Biochemist: The target is a DUF3168 domain-containing protein from Rhodobacterales, with this sequence: MDKGPALALQVAVIAALRADLSISELVADRIYDEPPEGAKFPYVRLGAIEPFPQRTSSTDGVRLMFGIEAHSRPIAGRVEATRINEAVIALLGGRTQALSLEGHRMVSLEWMTQTTGRETDGKSYLGITAFQALIEPSGS

The starting minibinder is: MREPRELRFKDEDGDEVVISNVGKITAEMLIFMKRNRFPPEMFEKLLEDIAENDPEVFDAYLAQQ

Predicted complex (target, then binder):
Amino acid sequence: MDKGPALALQVAVIAALRADLSISELVADRIYDEPPEGAKFPYVRLGAIEPFPQRTSSTDGVRLMFGIEAHSRPIAGRVEATRINEAVIALLGGRTQALSLEGHRMVSLEWMTQTTGRETDGKSYLGITAFQALIEPSGS
Amino acid sequence: MREPRELRFKDEDGDEVVISNVGKITAEMLIFMKRNRFPPEMFEKLLEDIAENDPEVFDAYLAQQ
């Protein structure tokens, strides 16, 4: 059974983040979907990929939303998280060719918003960039 | 059609927070943001702004809760 579009997107996003030199300069290889306990800062986490209804002239498209989380220490905090956000936007914003999807085609990839803020624990900073993707099966 | 704009405010440490593209934010994006670790102070400020400036989006968000 072929991968569904969310799994294909997850694999592709992780691979693209790991391959990018600007992101590697900021976080080394610390790119996770589930970070280990005690993960060193800074690191990037791919958040949940959520489907939303698509009403369009596109045939079999699936609309997915996802966020890329930048986790930073209190001292380097907001500036470091902002730099990571900017690198992620540069990699993924409006760049359908940045992602190679198994069994699917990226119709559009749009940067929606970004922000930074102190984590709920009060000690670290979280930067998030949010994206929306429209994806179709390749065999359509 | 909503125009892109930024929302700016100072957090509890006095640092400026910027939320980009507030005019693009839909009810579905608000639902996504609520579910997905967006900072709570930022989200509450965003909701206040959308309630004031985009009441149709705010009403759609509430209807989907």

Structural biologist: All structures and binding effects here are computed predictions, not measurements.

Biochemist: The first variant is E28D. Binder Glu28, in the first helix, rests against target Phe52 and forms a salt bridge with target Arg63. What happens?

Structural biologist: It is predicted to strengthen binding and becomes the current lead. Asp28 keeps those contacts and adds a salt bridge to target Arg55, while binder Ile31 now meets Phe52. The shorter side chain probably places its charge within reach of both arginines.

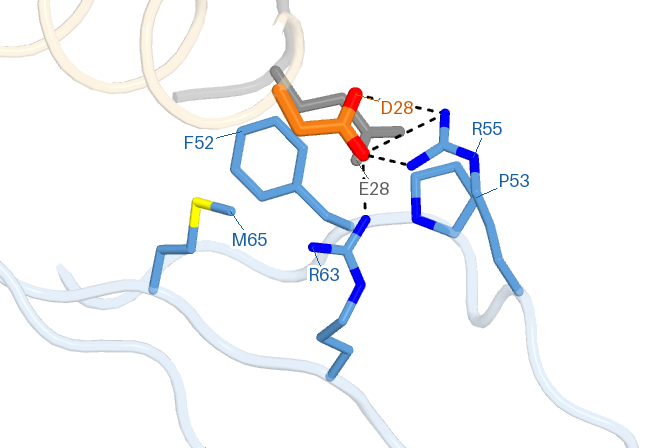
E28D beside target Phe52, Arg55 and Arg63, with the old side chain gray, the new one orange and target residues blue. The close-ups each come from a single predicted structure, whose polar contacts are dashed; a bond that most other predictions lack is treated as absent in the text.

Biochemist: What about F38P? The binder's loop residue Phe38 lies against target Thr115 and Ile128.

Structural biologist: That is computed to be unfavorable. Proline makes no lasting target contact, and binder Val18 loses a backbone hydrogen bond to Thr115. The large ring is probably needed to cover this patch.

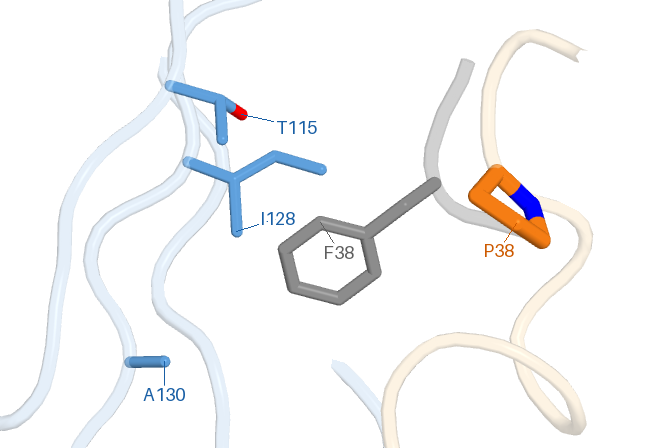
F38P with target Thr115, Ile128 and Ala130.

Biochemist: And N21Y/M29F? Binder Asn21, in the second strand, touches target Trp111 and hydrogen-bonds to the Met112 backbone. Binder Met29, in the first helix, nestles against target Met65, Met112 and Ala130.

Structural biologist: The pair is inferior by the score. Both rings reach target Thr113, and Phe29 retains methionine's partners, but the Met112 hydrogen bond goes, as do those from binder Ser20 to target Thr113 and Gln114. Added bulk may disturb the strand pairing, though either substitution could be responsible.

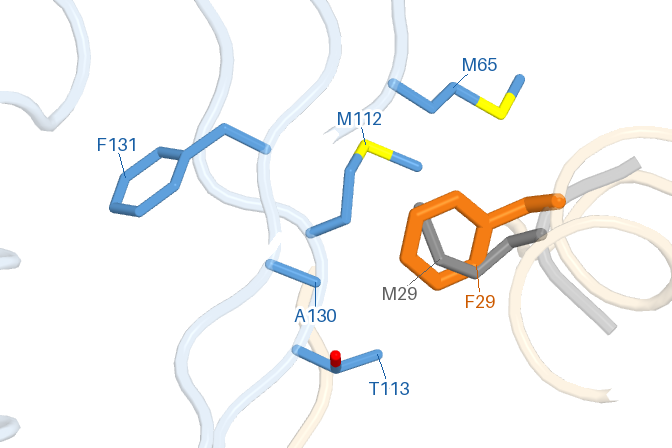
M29F among target Met65, Met112, Thr113 and Ala130.

Biochemist: Binder Val22, in the loop after that strand, has no persistent target contact. How does V22S fare?

Structural biologist: It is superior by the score and is carried forward. Ser22 sits against target Trp111 and Met112 and hydrogen-bonds to their backbones, including a main-chain pairing with Met112, while binder Asn21 gives up its contacts there. A small polar residue seems to let the loop lie along the target strand.

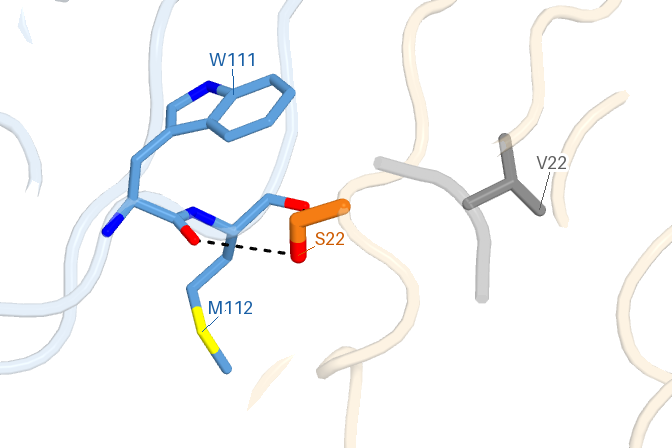
V22S near target Trp111 and Met112, with the old binder overlaid on the new pose.

Biochemist: Next is V18T/N53H. Binder Val18, in the second strand, only grazes target Gln114, Thr115 and Thr116. Binder Asn53, in the second helix, makes no regular contact.

Structural biologist: Together they are computed to be favorable, and both join the current lead. Thr18 hydrogen-bonds to target Gln114 and has a backbone hydrogen bond to Thr115, while His53 stays unengaged. Binder Val17 also gains contact with target Arg78. Adding a hydroxyl to a valine-like shape is a plausible explanation, but neither substitution is tested alone.

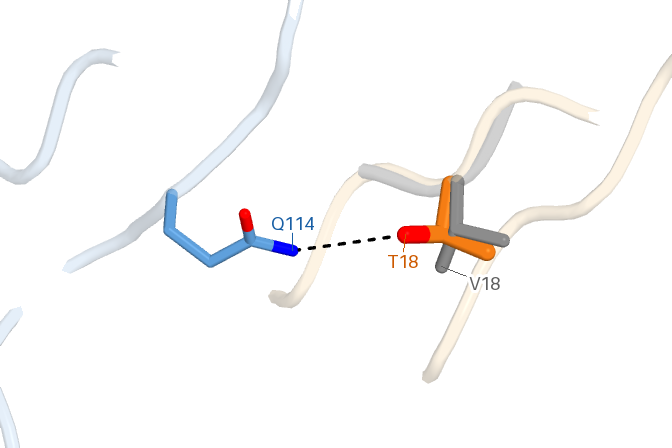
V18T beside target Gln114.

Biochemist: What does P39L do? The binder's loop residue Pro39 touches target Thr115.

Structural biologist: The prediction is weaker binding. Leucine spreads further, onto target Thr116, Gly117, Leu126 and Ile128, but Thr18's backbone bond to Thr115 is lost, and binder Phe38 leaves target Thr113. Proline's rigidity may matter more than the extra surface.

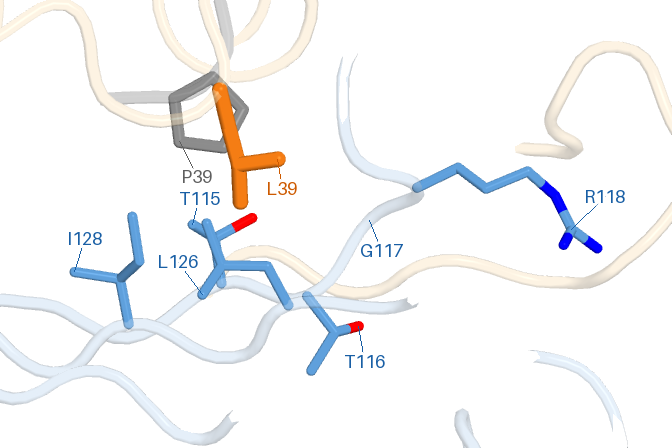
P39L with target Thr115, Thr116, Gly117, Leu126 and Ile128.

Biochemist: Then S20I? Binder Ser20, in the second strand, contacts target Trp111, makes backbone hydrogen bonds with Thr113 and Gln114, and has a further hydrogen bond to Gln114.

Structural biologist: It is inferior by the score. Isoleucine preserves the packing and backbone bonds but drops the additional Gln114 bond, so the hydroxyl probably matters. Binder Asp11 and Asp13 also lose salt bridges to target Arg78 and Arg118, respectively, although binder Asp15 picks up Arg118.

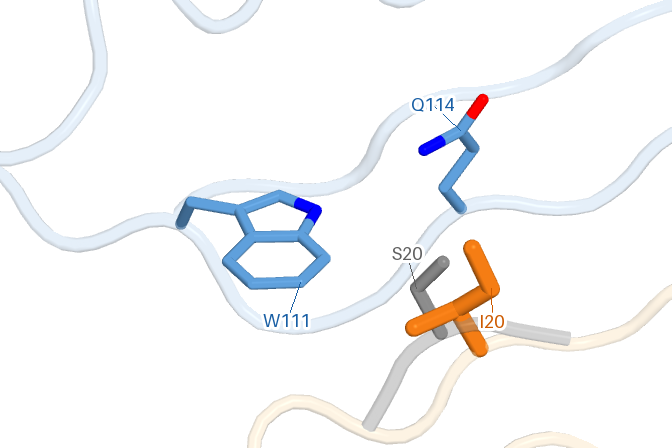
S20I beside target Trp111 and Gln114.

Biochemist: In the same strand, binder Glu16 just brushes target Arg78. What about E16Y?

Structural biologist: The computed effect is unfavorable. Tyrosine settles against Arg78, but binder Asp11 and Val17 lose their hold on it. The ring may displace more useful partners, and the negative charge near that arginine is reduced.

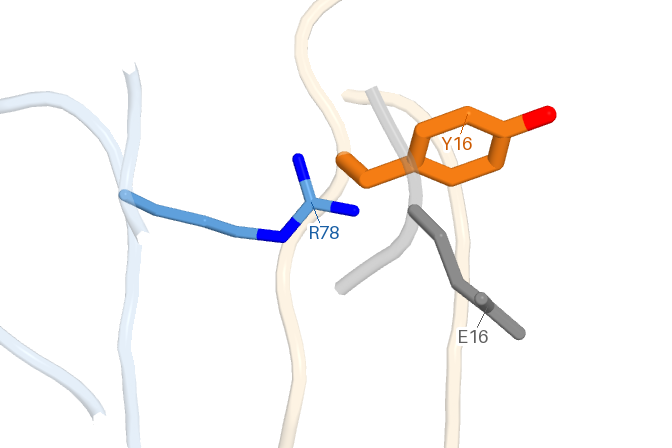
E16Y next to target Arg78.

Biochemist: And F32E? Binder Phe32, in the first helix, lies against target Glu50, Phe52, Met65 and Phe66.

Structural biologist: It is predicted to weaken binding greatly. The complex cannot be placed with confidence, so new contacts are unknown. Presumably a carboxylate is a poor replacement for a ring on this largely nonpolar patch, especially beside the negative Glu50.

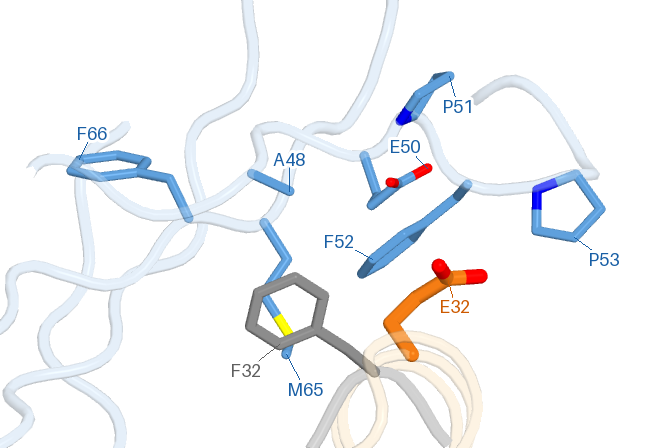
F32E with target Glu50, Phe52, Met65 and Phe66.

Biochemist: How about T18M, given binder Thr18's hydrogen bonds to target Gln114 and Thr115?

Structural biologist: By the score, it is inferior. Methionine merely leans on Gln114, the backbone bonds with target Thr116 instead of Thr115, and binder Ser20 also loses a Gln114 hydrogen bond. This suggests a short polar side chain suits the position better than a long nonpolar one.

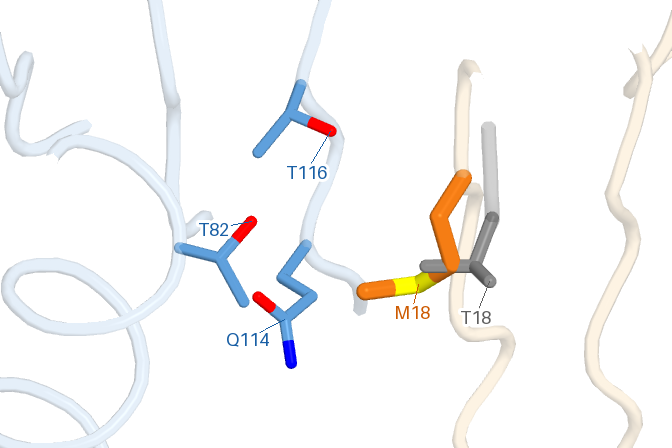
T18M near target Gln114 and Thr116.

Biochemist: Its neighbor in the binder strand, Val17, rests on target Arg78. What does V17L give?

Structural biologist: It is computed to be unfavorable. Leucine contacts target Gly117 instead, and binder Thr18's backbone bond moves from target Thr115 to Thr116. Valine's compact, beta-branched shape may hold the strand in a better position.

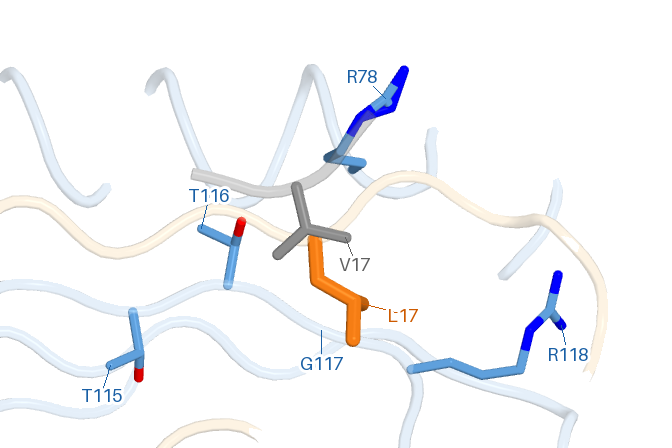
V17L with target Arg78, Thr115, Thr116 and Gly117.

Biochemist: And S22I, where binder Ser22 hydrogen-bonds to the backbone of target Trp111 and Met112?

Structural biologist: Binding is predicted to weaken. Like the original valine, isoleucine finds no stable contact. Both are branched and lack a hydroxyl, which supports the idea that this spot calls for something small and polar.

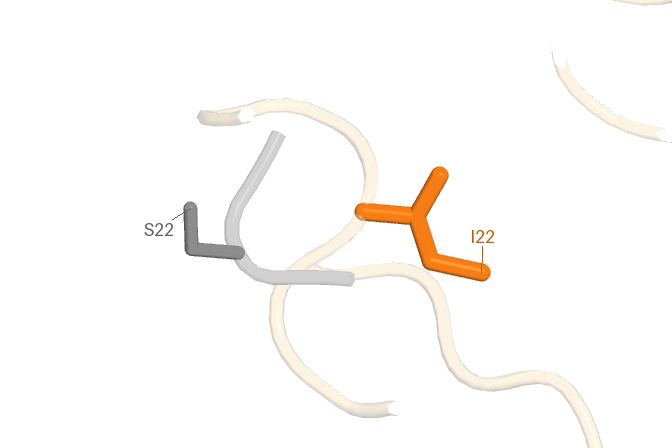
S22I with the old binder overlaid on the new pose and no target residue near enough to be drawn.

Biochemist: Binder Arg35, in the first helix, forms a salt bridge with target Glu50. What about R35H?

Structural biologist: That variant is inferior by the score. Histidine still hydrogen-bonds to Glu50, but the salt bridge disappears. Being shorter and mostly neutral, it is probably a poorer partner for the carboxylate.

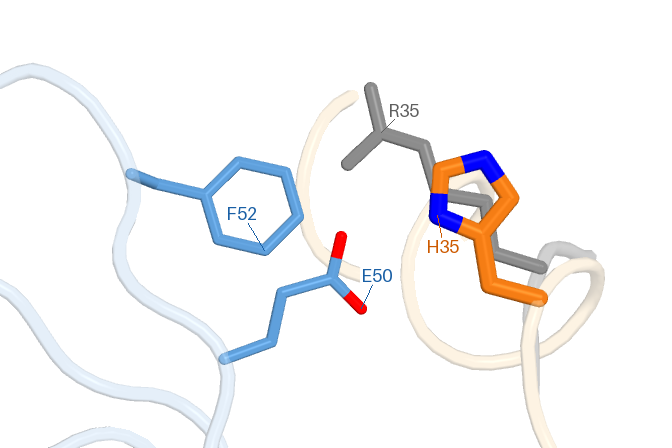
R35H beside target Glu50 and Phe52.

Biochemist: What of P39L/D54R? Binder Pro39 touches target Thr115, while binder Asp54, in a loop, has no consistent contact.

Structural biologist: The combination is computed to be unfavorable. Leu39 covers the same broad patch as before, Arg54 finds no partner, and Thr18's backbone bond to Thr115 again goes. Leucine alone is already inferior by the score, so it could account for this; arginine's own effect is unclear.

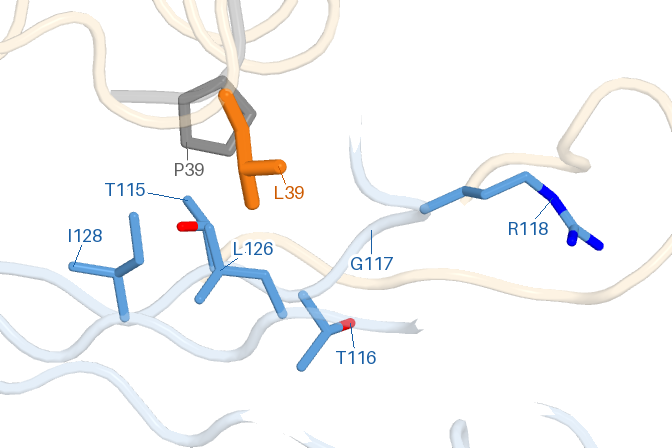
P39L, from the double substitution, with target Thr115, Thr116, Gly117, Leu126 and Ile128.

Biochemist: And M29Y? Binder Met29 sits against target Met65, Met112 and Ala130.

Structural biologist: It is far inferior by the score. Tyrosine keeps those partners and adds packing and a hydrogen bond with target Thr113, but binder Ser20 and Thr18 lose their backbone bonds to target Thr113 and Thr115. As in the Phe29 variant, a rigid ring may crowd the adjoining strand pairing.

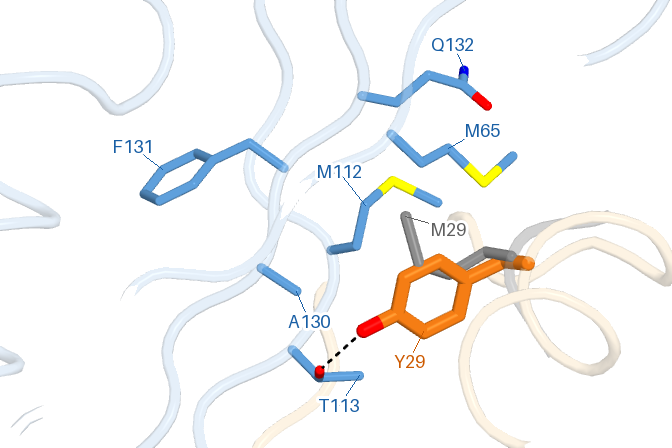
M29Y among target Met65, Met112, Thr113 and Ala130.

Biochemist: Binder Thr26, in the loop before the first helix, scarcely reaches target Met65. What does T26M do?

Structural biologist: It is predicted to weaken binding sharply. Methionine contacts target Met112, and the binder shifts, losing the salt bridges from its Asp11 and Asp13 to target Arg78 and Arg118. The longer side chain may not fit the previous pose, or threonine may help cap the helix.

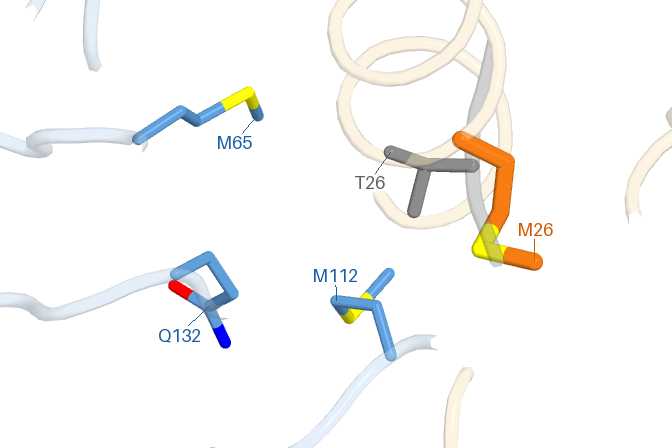
T26M near target Met65, Met112 and Gln132.

Biochemist: Which design is best overall?

Structural biologist: The one carrying V18T/V22S/E28D/N53H, which is far superior to the start by the score and has a confidently predicted interface: MREPRELRFKDEDGDEVTISNSGKITADMLIFMKRNRFPPEMFEKLLEDIAEHDPEVFDAYLAQQ

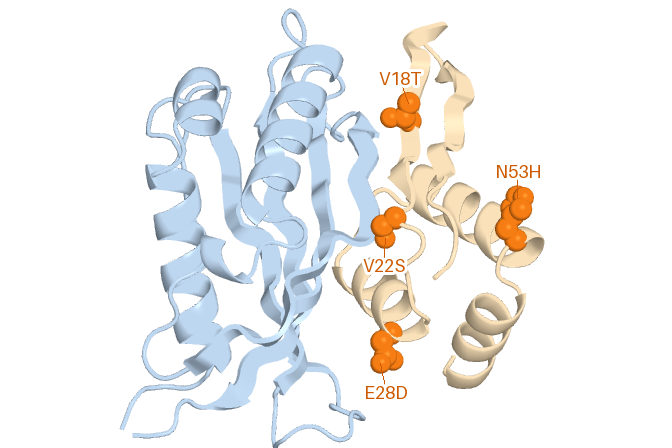
The final complex, with the target pale blue, the binder pale orange and side chains differing from the start as orange spheres.

Biochemist: So what does this target want from a binder?

Structural biologist: The predictions favor a binder strand and loop hydrogen-bonded along target Trp111 to Thr115, with small hydroxyl-bearing residues at binder positions 18, 20 and 22, and a compact valine at 17.

They also favor nonpolar cover beside that strand: binder Phe32 on target Phe52, Met65 and Phe66, flexible binder Met29 on target Met65, Met112 and Ala130, and binder Phe38 and Pro39 around target Thr115. Charges complete the fit, with binder Asp28 facing target Arg55 and Arg63, and binder Arg35 facing target Glu50. Binder Asp11 and Asp13 pair with target Arg78 and Arg118, though neither is tested directly.

The predictions argue most strongly against glutamate at binder position 32, tyrosine at 29 and methionine at 26. More generally, they favor avoiding bulk that gains local contact at the expense of the strand's hydrogen bonds or the surrounding salt bridges.